Reading an antibody interface on a Geobacter DUF1902 protein

The surface this antibody covers is built mostly from β-strands, with a little loop and helix at its margins. It belongs to a DUF1902 domain-containing protein from Geobacter sp., and it mixes exposed aromatic side chains with small polar and charged ones. The binder is an Fv, a pair of heavy (VH) and light (VL) variable domains. Every structure here is a prediction, and every statement about binding is drawn from those predictions without any measurement.

The target sequence, possibly one domain of the protein, is: MKDDRLVYSAEQQINDEHYCISVYCRSDGRHYAKTFLSETDIIINDGSSLEEVLRIHRDLLPLAVTSRRSREILRSPRQELQEA

The starting Fv is: VH: QVQLQQSDAELVKPGASVKISCKASGYPFTIYQMHWVKQKPEQGLEWIGYIIPYDDDIKYNEKFKGKATLTADKSSSTAYMQLNSLTSEDSAVYFCKMRAPHYWGQGTTLTVSS VL: DIVMTQSQKFMSTSLGNRVSVTCKASQNILYNVAWFQQKPGQSPKTLIYSATNRHSGVPDRFTGSGSGTDFTLTINNVQSEDLAEYFCQQYFSTPYTFGGGTKLEIK

Computed backbone of the complex, before any changes:
Amino acid sequence: MKDDRLVYSAEQQINDEHYCISVYCRSDGRHYAKTFLSETDIIINDGSSLEEVLRIHRDLLPLAVTSRRSREILRSPRQELQEA
Amino acid sequence: QVQLQQSDAELVKPGASVKISCKASGYPFTIYQMHWVKQKPEQGLEWIGYIIPYDDDIKYNEKFKGKATLTADKSSSTAYMQLNSLTSEDSAVYFCKMRAPHYWGQGTTLTVSS
Amino acid sequence: DIVMTQSQKFMSTSLGNRVSVTCKASQNILYNVAWFQQKPGQSPKTLIYSATNRHSGVPDRFTGSGSGTDFTLTINNVQSEDLAEYFCQQYFSTPYTFGGGTKLEIK
């Protein structure tokens, strides 16, 4: 994990928010893309190549962001306290 | 409003060390890359490295390994760059810079007097 | 390392003209280019990110174009306050590198 090599960086704007996409190459040649949504919410998608993983990650990142915003809007204050 | 406020100019002797600070506000400090850039009038801009404060994920330009040390204090939302074994070649303006969106600090001038 | 080349170090133009600053990458970097403006004695200001997107507060007369290896910053209707140096930077892969800069003079 710590020995993975950063091979590509990009950014994507979703709803006025900027997200950084970092693509790493593992020692076995597989790739993964990583984006922090928060300290405890990290989106990771893996694949066999830089191009494949970037395409997958760009397609899924907006969905992940939207899904989390929808869940936050629908949560009651009581449910939010239970998750603290 | 994203703001990056750097520490004041430094005048130091060769061989010393200096620690330049960059206080960030207006965004989630811990999960965004904080970059450092060196500018000399005749040599242009050089990227030094970045840190992601959340887990101290640090990447250095090979030219600056051993010269620069990047750290961050999550509680104060402040990034630091320490420069060691200073020589006249280290005299420059140093910027902290947020990546995505791209915001720059005001710069810190370092003068290493021979 | 990826080399970013700005072949013109100096450009002169007149108020109201259109000028184009170019930047060539030594390899395909997709859209991973930013353009910065730096006035004497000031820190750089971001004009364009992701090759074509204007940064917050940047006038419409600044446009970015290109992808892959060839990138252009176009300044339409040049104003006196556009007297500055313009840099490109790639952020495709480390070490991130800058172009050598293009100084724009206003006649």

Numbering runs sequentially along each chain and follows no antibody scheme. Binder residues carry VH or VL, and residues without a chain label belong to the target. At the outset, the first two VH loops cover target L6, Y24, F36 and E39, while CDR-H3 and VL meet the stretch from Y8 to H18. Each step mutates the best design so far, called the reference, and is compared with it.

Step 1 makes VH I52→R in CDR-H2, and predicted affinity decreases. The isoleucine has no steady contact with the target, so no obvious interaction is sacrificed. With arginine, however, the Fv cannot be placed with confidence, which leaves no contacts to explain the result. The starting design remains the reference.

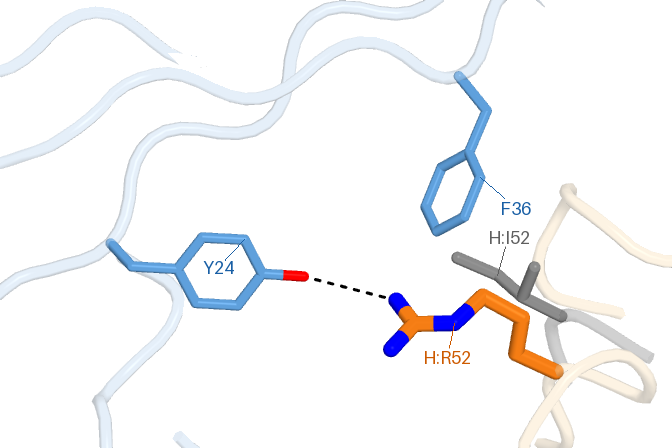
VH I52→R near target Y24 and F36, with the old side chain in gray, the new one in orange and target residues in blue, as in all the close-ups. The close-ups each come from a single predicted structure, whose polar contacts are dashed; a bond that most other predictions lack is treated as absent in the text.

In step 2, VH H102→E in CDR-H3 is disfavored by the calculation. The histidine hydrogen-bonds to target E11, and glutamate would put one negative charge beside another. That may be costly in this design, but the variant's binding mode is too uncertain to confirm it.

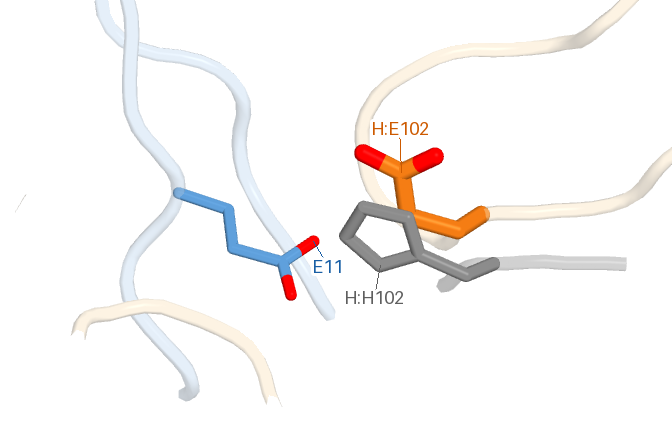
VH H102→E beside target E11.

Step 3, VL L30→F in CDR-L1, is predicted to be damaging. The leucine packs against target Y8. A phenylalanine could in principle stack on that ring, but it is larger and shaped differently, and no reliable complex emerges. A poorer fit is one possible reading.

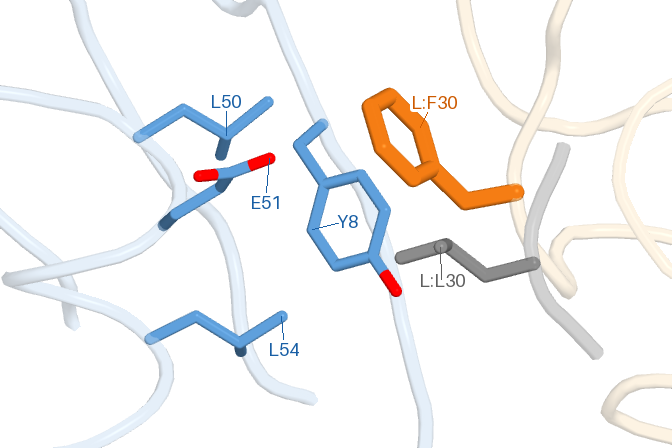
VL L30→F with target Y8, L50, E51 and L54.

With VH A100→L in step 4, predicted affinity decreases. This CDR-H3 alanine lies against target E11. An alanine already in contact may have little room to grow, so crowding is a reasonable guess, although the position of the mutant on the target is unresolved.

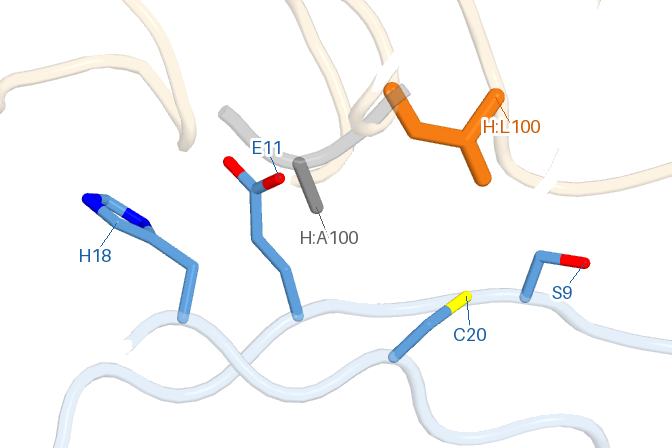
VH A100→L, laid onto the reference pose, with target S9, E11, H18 and C20.

Step 5 introduces VL N32→R, which the calculation disfavors. The CDR-L1 asparagine both rests on target Y8 and hydrogen-bonds to it. Arginine also donates hydrogen bonds, but its much longer reach may not suit this spacing. The variant gives no dependable structure in which to check.

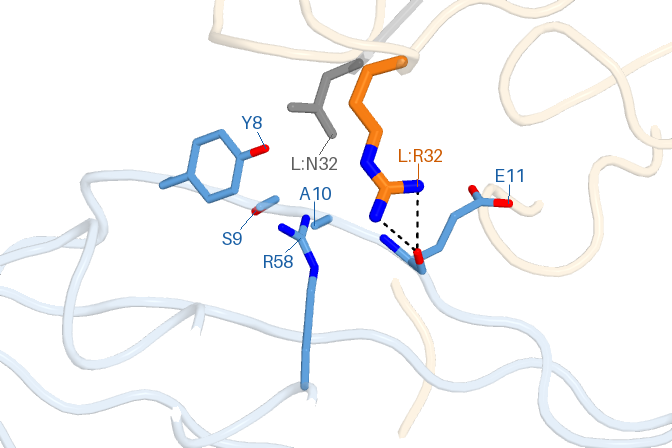
VL N32→R with target Y8, S9, A10, E11 and R58.

Step 6, VL F92→L in CDR-L3, is predicted to be tolerated, with essentially no change. Leucine packs on target Y8 as phenylalanine does, suggesting that this contact does not require an aromatic ring. Elsewhere, VH R99 gains a salt bridge to E11 and VL N32 loses its hydrogen bond to Y8. With no net gain, the mutation is not kept.

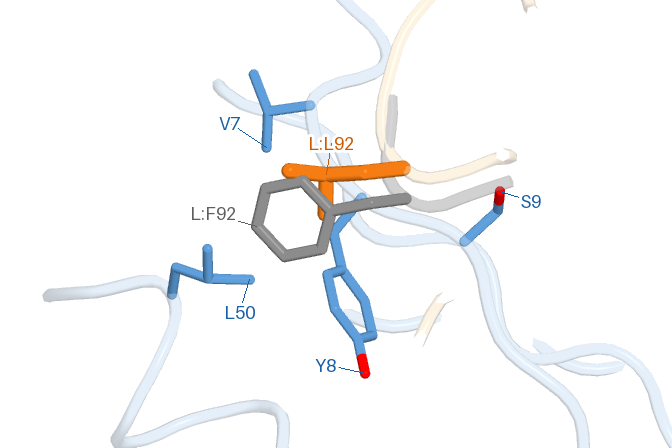
VL F92→L with target V7, Y8, S9 and L50.

Step 7 pairs VH Q33→M with VH A100→N, and predicted affinity decreases. VH Q33 only grazes target C20 and S22, while VH A100 sits against E11. The pair yields no trustworthy pose, and either mutation could be responsible. Still, both leucine and asparagine at VH 100 now appear in poorer designs, which is consistent with limited space.

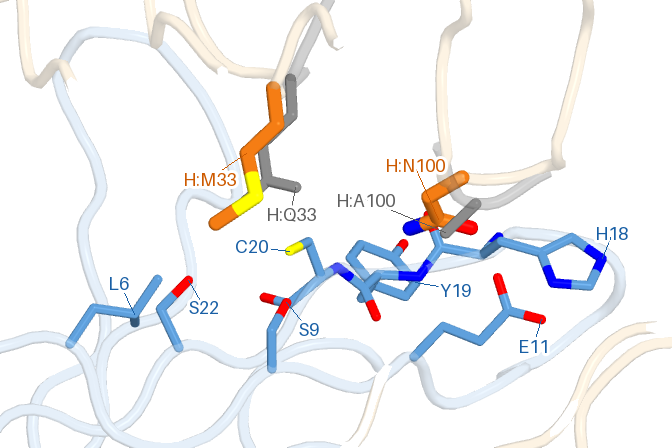
VH Q33→M and VH A100→N with target L6, S9, E11, H18, Y19, C20 and S22.

Step 8 combines VH I52→R with VL Y96→F and is predicted to be strongly advantageous. Where isoleucine had no lasting contact, VH R52 hydrogen-bonds to target Y24 and packs on F36, though it also approaches the like-charged K34. In CDR-L3, VL F96 packs on S9 in place of the tyrosine's hydrogen bond. Neighboring CDR-H2 residues engage too: VH Y54 reaches I42, VH D55 forms a salt bridge with K34, and VH D57 packs on Y24. Packing of VH R99 on S9 and of VL Y49 on E11 is lost.

The same arginine is disfavored alone in step 1, so removing the VL hydroxyl matters in its presence, perhaps by letting the Fv settle differently. VL Y96→F is never tested alone, so the gain belongs to the pair. Both mutations enter the new reference.

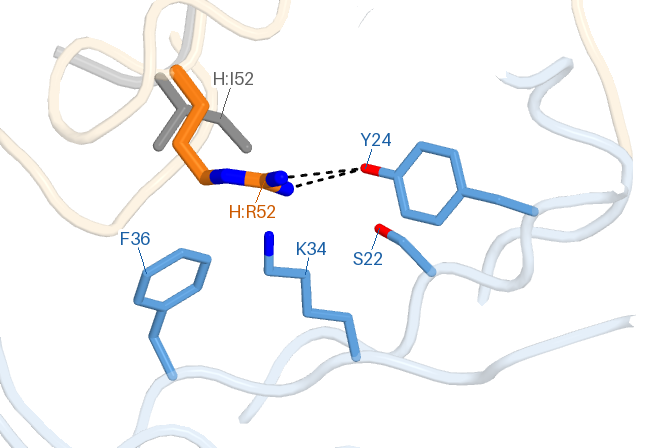
VH I52→R with target S22, Y24, K34 and F36.

Step 9 makes VH Y50→V, VH P101→R and VL F96→K, and predicted affinity decreases sharply. In the reference, these residues pack on target L6, H18 and S9, respectively. The mutations shrink one contact surface and replace the other two with flexible, charged side chains. Lost packing is a plausible cause, but with no credible complex the individual effects cannot be separated.

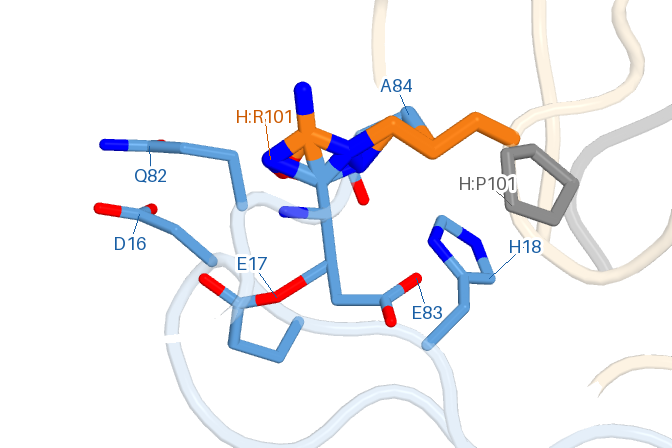
VH P101→R with target D16, E17, H18, Q82, E83 and A84.

In step 10, VH R99→D together with VL Y91→W is strongly disfavored by the calculation. VH R99 hydrogen-bonds to target S9, and VL Y91 packs on A10 and E11. Aspartate would bring a short, negative side chain near E11, while tryptophan would need more space against the strand. Either could be harmful, and the prediction does not settle on an arrangement that would tell us which.

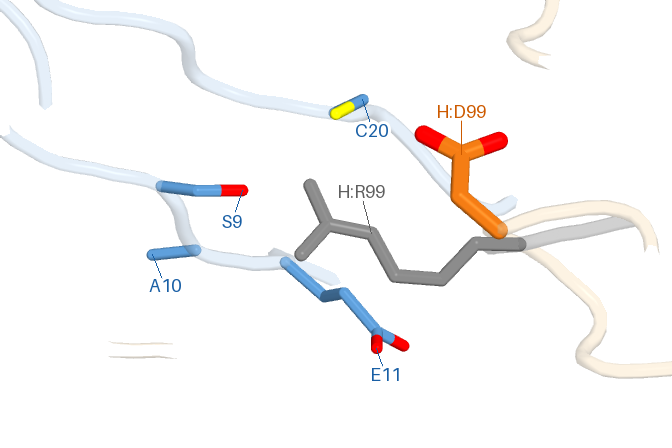
VH R99→D, laid onto the reference pose, with target S9, A10, E11 and C20.

Step 11, VH Y32→K in CDR-H1, is predicted to be advantageous. The tyrosine hydrogen-bonds to the backbone of target H18 in the starting design, but in the current reference it only brushes that residue. Lysine restores a backbone hydrogen bond, probably because its flexible chain can bring a donor to the right spot. As the only mutation in this step, it can take the credit, and it joins the reference.

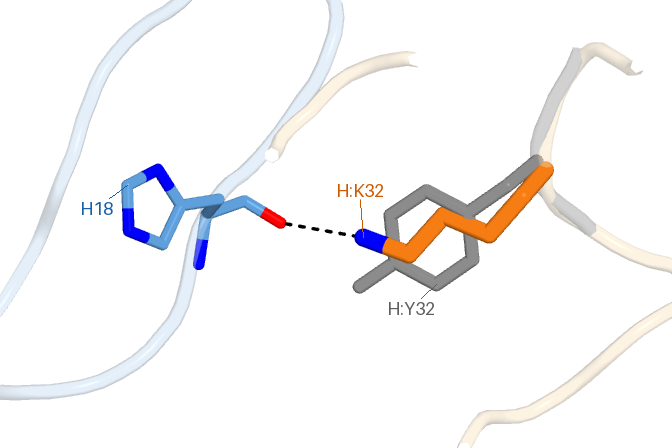
VH Y32→K beside target H18.

Step 12 brings together VH Y50→M, VH R99→L and VH P101→V, and predicted affinity falls steeply. VH M50 packs on target S9 instead of L6. VH L99 touches E11 and H18 but gives up the arginine's hydrogen bonds to S9 and the A10 backbone, along with its salt bridge to E11. VH V101 makes only glancing contact where proline packed on H18.

New contacts do appear, including a salt bridge from VH K32 to E17. However, VH Y54 leaves I42, VH D55 loses K34, and VH H102 stops packing on E11. The disturbance spreads beyond the mutated sites, and no single mutation can be blamed. The reference stands.

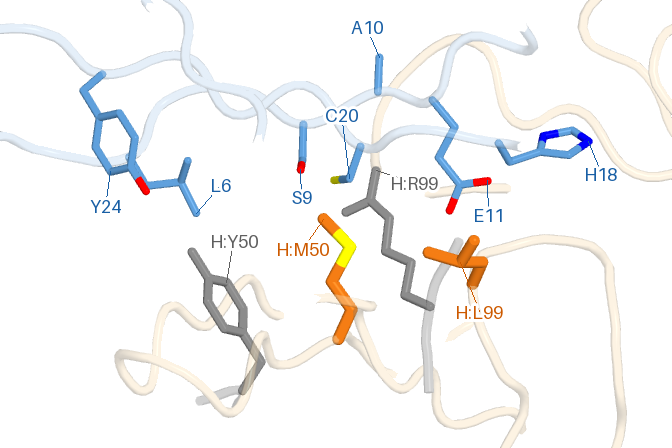
VH R99→L and VH Y50→M with target L6, S9, A10, E11, H18, C20 and Y24.

Step 13 returns to VH H102→E, which is now predicted to be tolerated, with no clear change. The histidine's hydrogen bond and packing with target E11 give way to two nearby negative charges. VH R99 also loses its salt bridge and packing with E11, and VL N32 leaves A10, while VL Y49 regains contact with E11. The contacts do not explain why this costs so little. Given step 2, the improved interface may simply be better able to absorb it. The mutation is not adopted here.

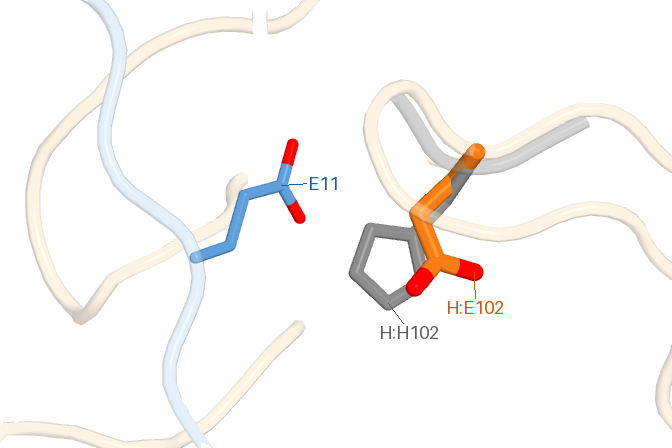
VH H102→E next to target E11.

Step 14 tests VH H102→E with VL H55→F in CDR-L2, and predicted affinity is about unchanged. VH E102 again sits near target E11, and VH R99 again loses its salt bridge. VH Q33 gains a hydrogen bond to S22, and VH A100 packs on Y19. Neither side chain at VL 55 holds a contact with the target, and comparison with step 13 suggests that this swap adds little. Neither mutation is retained.

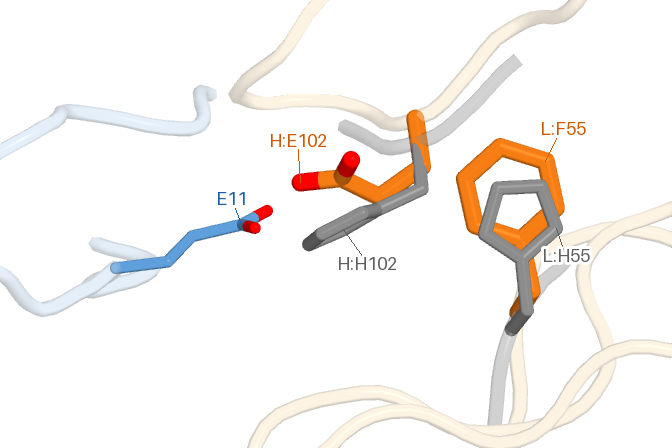
VH H102→E and VL H55→F with target E11.

In step 15, VH I31→H and VL Y49→F are predicted to be tolerated, without a gain. Histidine covers target F36, S38 and E39 just as isoleucine does. The framework residue VL 49 keeps its contact with H18 and trades a hydrogen bond to Q13 for packing. VH Y54 loses its hold on E39, while VH T30 gains packing there. These exchanges appear to balance, and the reference is unchanged.

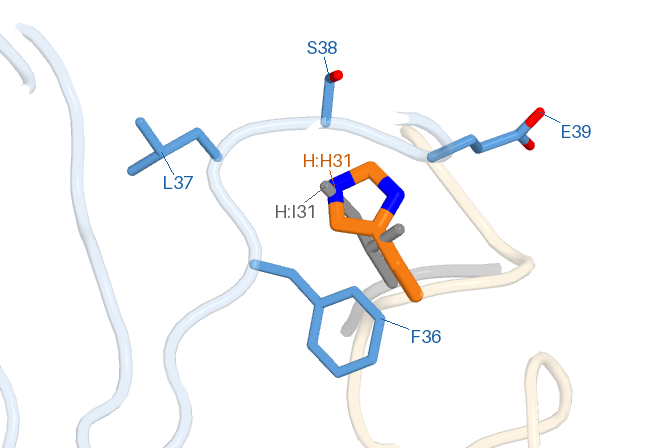
VH I31→H with target F36, L37, S38 and E39.

Step 16, with VH Y54→F, VH D57→R and VL Y31→F, is predicted to be severely damaging. VH F54 still packs on target F36 and E39 but loses I42 and the hydrogen bond to the E39 backbone. VH R57 still packs on Y24, but its hydrogen bonding shifts from that residue to the backbones of K2 and D4. VL F31 loses both the hydrogen bond and the packing that tyrosine made with R58. The salt bridge from VH D55 to K34 also disappears, as does packing by VH K59 on L6 and VL N32 on A10. Losing several polar anchors at once probably explains the drop, though their separate contributions are unknown.

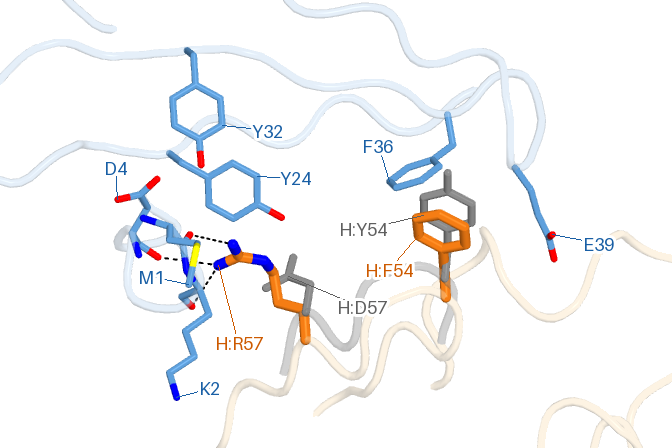
VH Y54→F and VH D57→R with target M1, K2, D4, Y24, Y32, F36 and E39.

Step 17 makes VH P28→S, VH R99→F and VH H102→E, and the calculation favors the combination. VH 28 has no steady target contact before or after. VH F99 gives up the arginine's hydrogen bonds and salt bridge, and instead packs across target A10, E11 and C20. VH E102 remains close to the like-charged E11, VL Y49 regains packing on E11, and VL N32 leaves A10.

Since VH H102→E is neutral on the same reference in step 13, the phenylalanine is an attractive explanation: a broad ring may cover this patch better than leucine or aspartate can. No variant isolates it, however, and the serine could act through loop shape. All three mutations are carried forward.

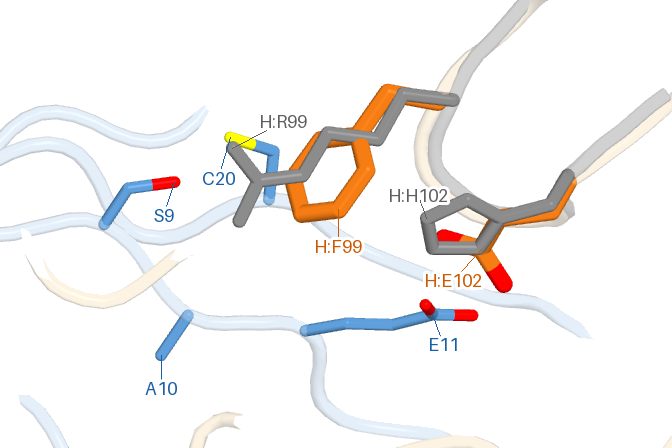
VH R99→F and VH H102→E with target S9, A10, E11 and C20.

This is the best design overall, with a confidently modelled interface and a predicted affinity far above that of the start. It carries VH P28→S, VH Y32→K, VH I52→R, VH R99→F, VH H102→E and VL Y96→F.

Its sequence is: VH: QVQLQQSDAELVKPGASVKISCKASGYSFTIKQMHWVKQKPEQGLEWIGYIRPYDDDIKYNEKFKGKATLTADKSSSTAYMQLNSLTSEDSAVYFCKMFAPEYWGQGTTLTVSS VL: DIVMTQSQKFMSTSLGNRVSVTCKASQNILYNVAWFQQKPGQSPKTLIYSATNRHSGVPDRFTGSGSGTDFTLTINNVQSEDLAEYFCQQYFSTPFTFGGGTKLEIK

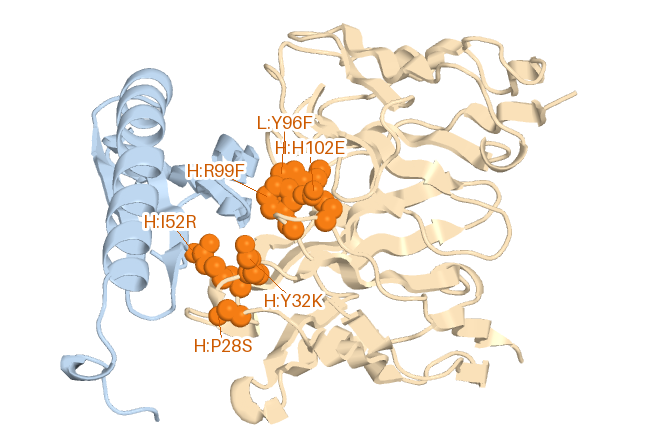
The whole final complex, with the target in pale blue, the binder in pale orange and side chains that differ from the start as orange spheres.

Along the target strand from Y8 to E11 and at nearby C20, the predictions favor close packing. The best design supplies aromatic rings at VH 99, VL 91 and VL 96, with a small alanine at VH 100. Target Y8 is met by asparagine at VL 32 and by phenylalanine at VL 92, where leucine also serves in the starting design. A salt bridge to E11 appears dispensable. At H18, the predictions favor lysine at VH 32 to reach the backbone, alongside the proline at VH 101.

Around target Y24, K34, F36 and E39, the favored arrangement mixes packing with polar anchors: arginine at VH 52, accompanied by VL F96, tyrosine at VH 54, and aspartates at VH 55 and 57. Tyrosines at VH 50 and VL 31 extend the interface to L6 and R58, while VH 31 and VL 49 allow some variation.

The predictions argue against enlarging VH A100, VL L30 or VL N32, at least in the starting design. They also disfavor the combinations that replace VH Y50 and VH P101, put aspartate at VH 99 with tryptophan at VL 91, or strip the hydroxyls from VH Y54 and VL Y31 while reversing the charge at VH 57. Because VH R52 and VH E102 fare differently in different backgrounds, these preferences are best applied with the surrounding residues in place.